The target is a DMP19 family protein from Methylomicrobium lacus.

Target sequence: MADLIDTTVDKLIRRGFDPMRSPFAHKVAVMLVTAQGIIDNGGFEYLFGNPFHQETRLEDFIAVYEAVGAAKSAEAFQVALTRWREGLSDFESLDAVLWANSEANYKKLDEYIVNHESEYV

Starting binder sequence: SVEGLSYAGQRLYFQFPVNVQNRALRRRVLKRRAEGHKMTLREFARLAKQVEEAGLRWFDTRTEESRAAWQEATRRLIEAIQA

Structure prediction before any mutation:
């Protein structure tokens, strides 16, 4: 069975997802999967060093976690962004929040996509 | 098509399939930890980063050396999960 998140995000990327111009619901799906994946694969240090964010508004990452109801992850992201902008690089406790909540965040995104089906046609 | 995307958009197109693969592998780590497997999520993240960075280097350079490095990083992650 194809994963709804994976099918949806693949479709949006193939259609030309643009993190600066795409509808917010598309940002929720693509940016949350991208950020969560990068953080799961190397923490916030890896996220902030990754070229993908160079064409994004970093606050949009926080907004998409908030939109799906991932409040603890959004809060950790905000703290991490503030630290990074101040030139700090200690993210270990914040990575732990995102790692611990990774499966729950994907579940919340799945629910968001189901509840906003018309945005993804 | 991907050719009409910015460089960041093209990296996203490449990164997404790697992310799908790593997410599946991460779920295997979580299941194996319940069975006593020693690999932590921090160690998973470290090895998974090596896979993704190597894949991006292959995307940027398209050499046999960079492809082999990507394959090797992938093999190391899978072996660590199975150990």
């Amino acid at each position: 069975m194809a994963d709804l998140i994976d099918t949806t995000v693949d479709k949006l990327i193939r259609r030309g997802f643009d993190p600066m111009r795409s509808p917010f619901a598309h940002k929720v799906a693509v940016m949350l999967v991208t950020a969560q994946g990068i953080i799961d694969n190397g923490g916030f240090e890896y996220l902030f060093g990754n070229p993908f964010h160079q064409e994004t508004r970093l606050e949009d990452f926080i907004a998409v976690y908030e939109a799906v109801g991932a409040a603890k992850s959004a809060e950790a992201f905000q703290v991490a962004l503030t630290r990074w902008r101040e030139g700090l690089s200690d993210f270990e406790s914040l990575d732990a929040v995102l790692w611990a909540n990774s499966e729950a965040n994907y579940k919340k995104l799945d629910e968001y996509i189901v509840n906003h089906e018309s945005e993804y046609v | 098509s991907v050719e009409g995307l910015s460089y960041a958009g093209q990296r996203l197109y490449f990164q997404f399939p790697v992310n799908v693969q790593n997410r599946a592998l991460r779920r295997r780590v979580l299941k194996r930890r319940a069975e006593g497997h020693k690999m932590t999520l921090r160690e998973f993240a470290r090895l998974a980063k090596q896979v993704e960075e190597a894949g991006l280097r292959w995307f940027d350079t398209r050499t046999e050396e960079s492809r082999a490095a990507w394959q090797e990083a992938t093999r190391r992650l899978i072996e660590a999960i199975q150990a």

All the structures and outcomes here are computed predictions, and none has been measured.

We begin by changing the binder's asparagine 19 to histidine, and the design ranks about level with the template, our best design so far. In the first helix, Asn19 only grazes the target's Val33, Gly37 and Asn41, whereas histidine rests against Gly37. The binder's Arg23 also trades a salt bridge to Asp6 for one to Glu103. We keep the template.

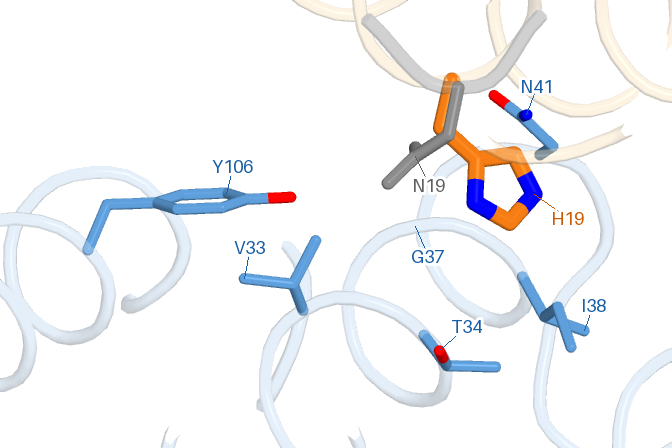
Asparagine 19 to histidine near the target's Gly37, with the old side chain gray, the new one orange and target residues blue. In every panel, a dashed line is a polar contact in that particular model; the description keeps to bonds found in a majority of the models.

Next comes alanine 45 to valine, and predicted affinity is far lower. From the second helix, Ala45 lies against the target's Asn41 and Trp99. The variant cannot be placed reliably, which suggests there is too little room for a branched side chain.

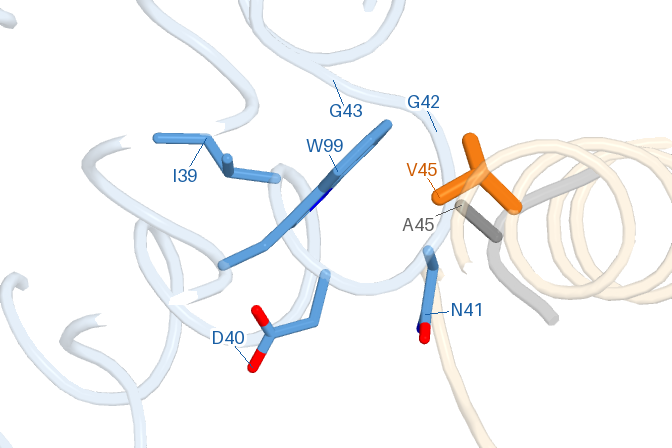
Alanine 45 to valine, laid onto the template's pose near the target's Asn41 and Trp99.

Changing arginine 27 to tyrosine gives a design that ranks far worse. This first-helix arginine forms a salt bridge with the target's Glu103. Tyrosine has no positive charge to offer, which may be why no dependable pose emerges.

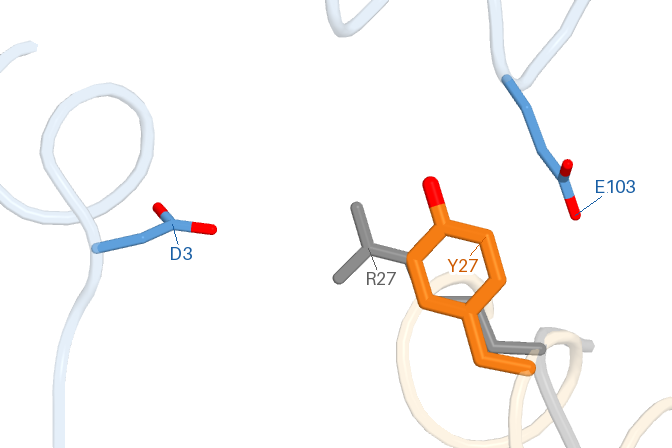
Arginine 27 to tyrosine, with the target's Asp3 and Glu103.

Now we pair arginine 11 to histidine with lysine 49 to valine, and the result is expected to be a much weaker binder. Arg11 only skims the target's Pro51. Lys49, in the second helix, lies against Gly42 and Tyr46 and makes a backbone-to-backbone hydrogen bond with Asn41. Short, branched valine could disturb that fit, but the variant's pose is uncertain and we cannot separate the two replacements.

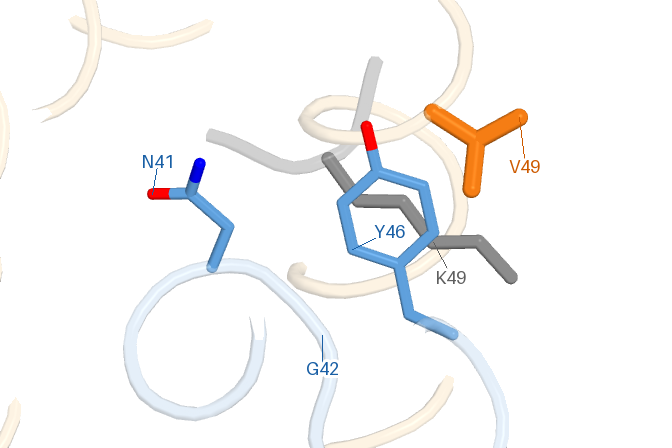
Lysine 49 to valine, with the target's Asn41, Gly42 and Tyr46.

With asparagine 19 to threonine, predicted affinity is essentially unchanged. Like histidine, threonine settles against the target's Gly37, and the binder's Arg23 again swaps Asp6 for Glu103. Firmer contact with Gly37 seems insufficient by itself, and the template stays.

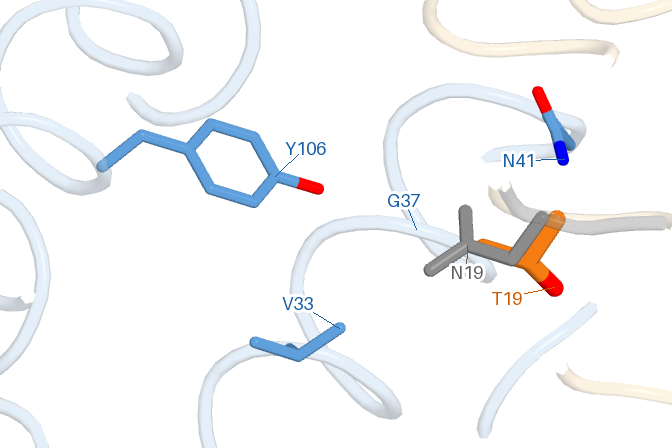
Asparagine 19 to threonine, near the target's Val33, Gly37 and Asn41.

The next step is valine 29 to alanine, which ranks better. Neither side chain keeps steady contact with the target, so the interface offers no explanation. Alanine favors helices more than valine does and might steady the first helix. This design becomes the template.

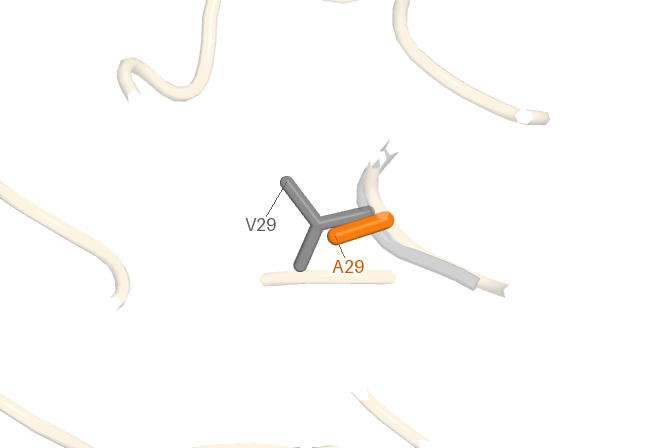
Valine 29 to alanine, with no target residue close enough to draw.

When we change phenylalanine 16 to tryptophan, predicted affinity is lower. Both rings sit against the target's Asp6, Val9, Asp10, Ile13 and Val33. Elsewhere, though, the binder's Val20 leaves Asp6 and its Glu53 leaves Tyr46. Perhaps the larger ring fits only by nudging the binder aside.

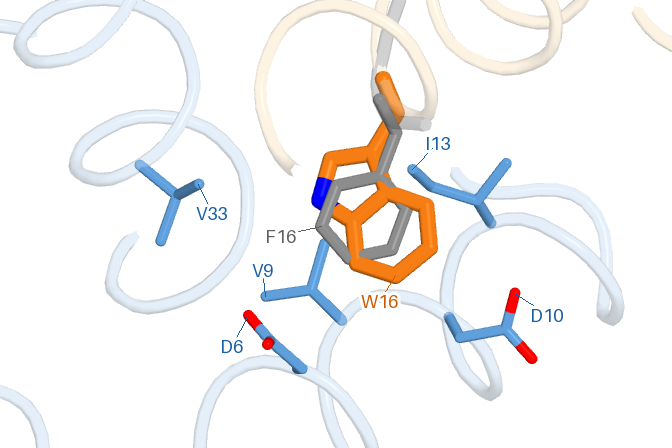
Phenylalanine 16 to tryptophan, with the target's Asp6, Val9, Asp10, Ile13 and Val33.

Taking phenylalanine 44 to glycine makes the design rank far worse. Phe44 merely brushes the target's Asp40 and Asn41, yet without it there is no reliable pose. The ring may support the binder's own fold, and flexible glycine could also loosen the second helix.

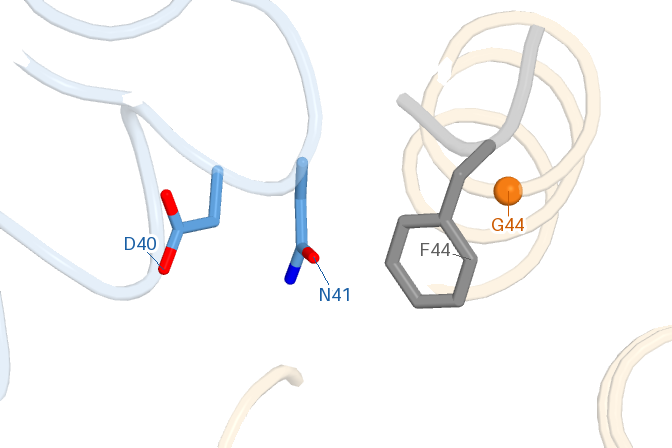
Phenylalanine 44 to glycine, laid onto the template's pose near the target's Asp40 and Asn41.

We now combine asparagine 19 to histidine with lysine 31 to valine, and this design is expected to be a stronger binder. In the current template, Asn19 hydrogen-bonds to the backbone of the target's Val33; histidine instead lies against Gly37 and Ile38. The binder's Asn22 gains a hydrogen bond to Asn41, while its Glu53 loses touch with Tyr46. Position 31 has no steady target contact either way. Histidine alone made little difference on the earlier template, so we cannot assign the credit. Both replacements carry forward.

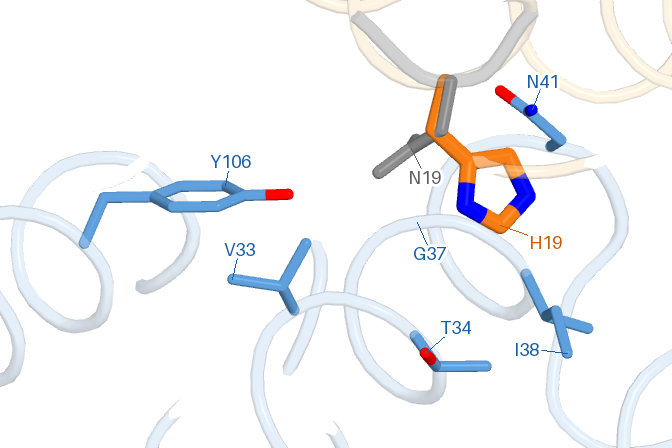
Asparagine 19 to histidine, near the target's Val33, Gly37 and Ile38.

For proline 17 to leucine, predicted affinity is much higher. Pro17 has no steady target contact, and leucine just grazes the target's Met1. The larger changes lie toward the binder's N-terminus: Val2 now meets Arg14, and Leu5 moves from Gly16 to Ile13 and Arg14, while Tyr7 and Ala8 leave the target's Pro51 and Pro19, respectively. Proline cannot donate a backbone hydrogen bond, so replacing it plausibly regularizes the first helix and repositions that end. This is our new template.

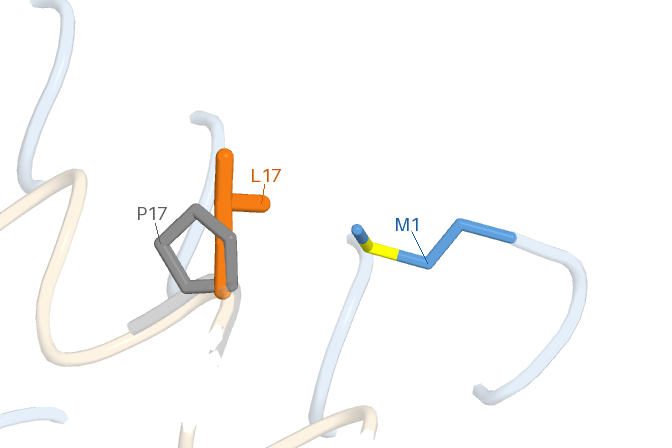
Proline 17 to leucine, with the target's Met1.

Glycine 9 to alanine, together with phenylalanine 16 to proline, ranks far worse. Position 9 loses its faint contact with the target's Ile13. Phe16 covers the surface from Met1 and Asp6 across to Ile13 and Val33, but proline only brushes Ile13. The binder's Val2 and Leu5 lose their new contacts too. Losing the ring and putting proline in the helix are likely causes, though neither replacement is tested alone.

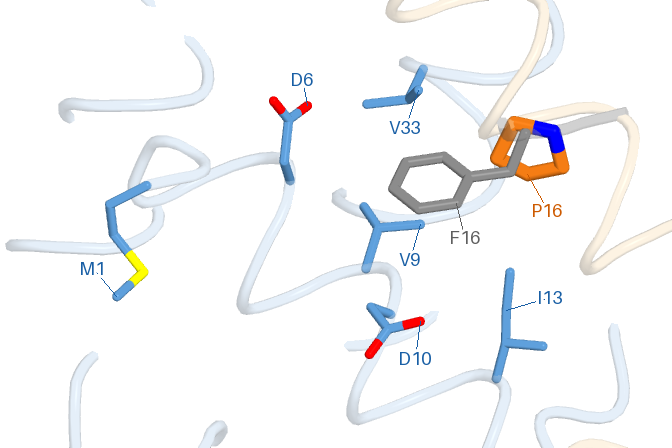
Phenylalanine 16 to proline, with the target's Val9, Ile13, Val33 and their neighbors.

Changing valine 2 to isoleucine leaves the ranking about where it was. From the binder's N-terminal loop, either side chain rests on the target's Arg14, and the extra carbon appears to add little. The template stands.

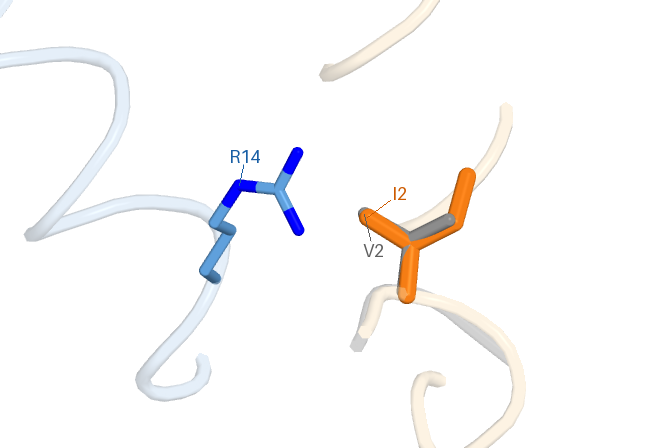
Valine 2 to isoleucine, with the target's Arg14.

In the second helix, alanine 48 to serine plus glutamate 52 to tyrosine is expected to be a weaker binder. Serine keeps contact with the target's Asn41 and adds a hydrogen bond to it. Tyrosine lies against Asn41 and Tyr46 but loses glutamate's hydrogen bonds to both. The binder's His19 also shifts from Thr34 and Ile38 toward Val33 and Tyr106, and its Arg23 switches from Asp6 to Asp3. The lost hydrogen bonds may matter, but either replacement could contribute.

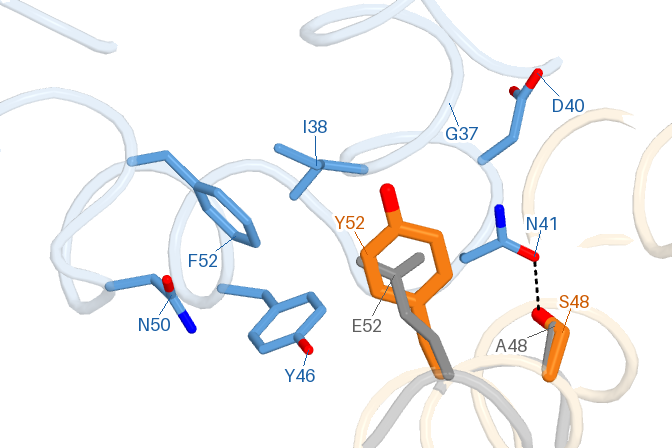
Glutamate 52 to tyrosine and alanine 48 to serine, near the target's Asn41 and Tyr46.

With valine 20 to lysine, predicted affinity hardly moves. Valine grazes the target's Asp6, and lysine makes fuller contact, though without a salt bridge. The binder's Phe16 meanwhile loses Met1, so the changes may cancel. We keep valine.

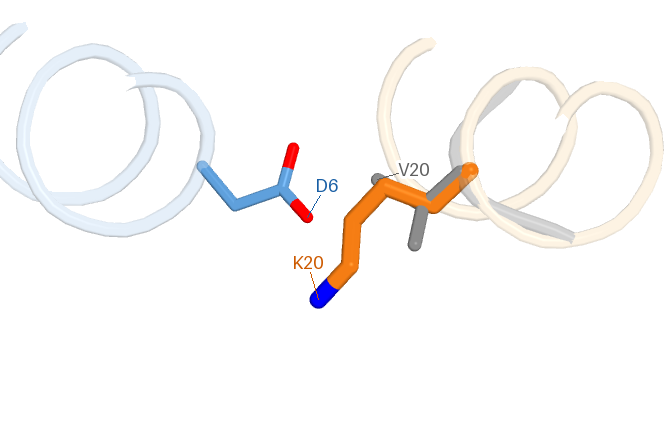
Valine 20 to lysine, with the target's Asp6.

Glutamate 52 to glutamine ranks worse. Glutamine still hydrogen-bonds to the target's Asn41 and touches Tyr46, but the hydrogen bond to Tyr46 disappears. The binder's His19 also leaves Ile38, although its Val20 and Arg23 gain contacts with Asp6 and Asp3, respectively. Both replacements at position 52 lose the Tyr46 hydrogen bond, suggesting that a charged carboxylate is the better partner for that hydroxyl.

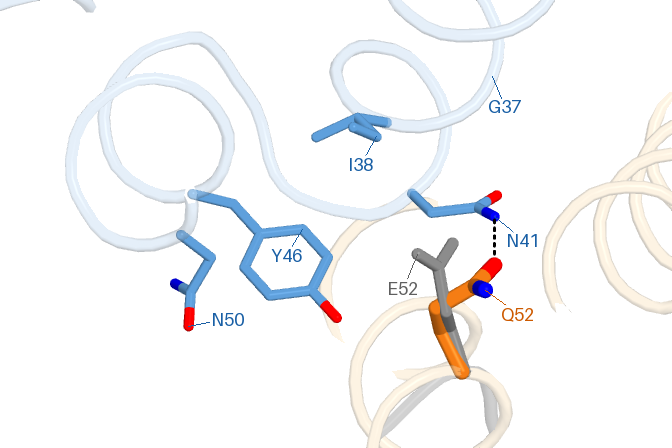
Glutamate 52 to glutamine, near the target's Asn41 and Tyr46.

Pairing alanine 8 to valine with leucine 41 to isoleucine leaves predicted affinity about the same. In the first helix, valine rests on the target's Glu55, which alanine only skims. In the second, isoleucine lies against Trp99 as leucine does. The binder's Val20 also settles onto Asp6. These modest changes seem tolerated, but neither replacement is carried forward.

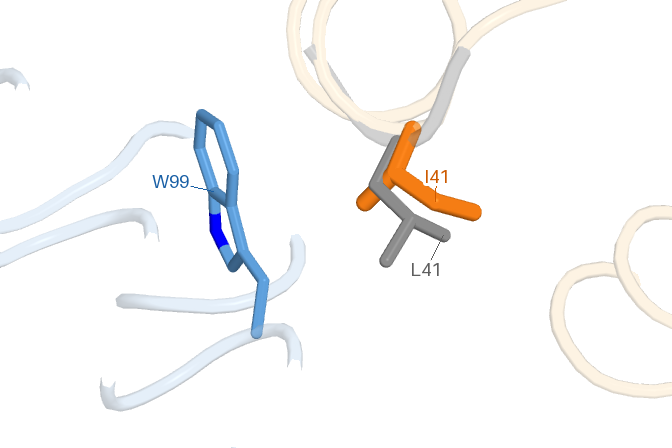
Leucine 41 to isoleucine, with the target's Trp99.

The best design overall carries valine 29 to alanine, asparagine 19 to histidine, lysine 31 to valine and proline 17 to leucine. It ranks far better than the start, and its interface is predicted with confidence.

Final binder sequence: SVEGLSYAGQRLYFQFLVHVQNRALRRRALVRRAEGHKMTLREFARLAKQVEEAGLRWFDTRTEESRAAWQEATRRLIEAIQA

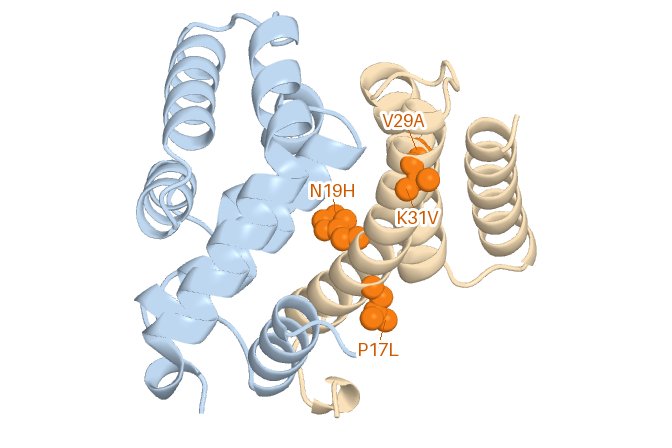
The whole final complex, with the target pale blue, the binder pale orange and side chains that differ from the start as orange spheres.

So what does this target want? Along the binder's first helix, the predictions favor phenylalanine at 16, over the target's Val9, Ile13 and Val33. Leu12 and Tyr13 join it around Ile13, and nonpolar residues at binder positions 2 and 5 reach Arg14. His19 lies against the target's Thr34, Gly37 and Ile38, though its own benefit is unproven. The binder's Arg23, Arg26, Arg27 and Arg42 supply positive charge to Asp6, Asp40, Glu103 and Glu92, respectively, with only Arg27 tested directly.

Along the second helix, the predictions favor an aliphatic residue at 41 and a small alanine at 45 against the target's Trp99, Lys49 beside Gly42 and Tyr46, and glutamate at 52 to hydrogen-bond with Asn41 and Tyr46. They argue against enlarging position 16 or 45, removing the charge at 27 or 52, stripping the ring from 44, or placing proline in the middle of the first helix. They also favor leucine at 17 and alanine at 29, which hardly meet the target, if at all, and may help by shaping the helix that does.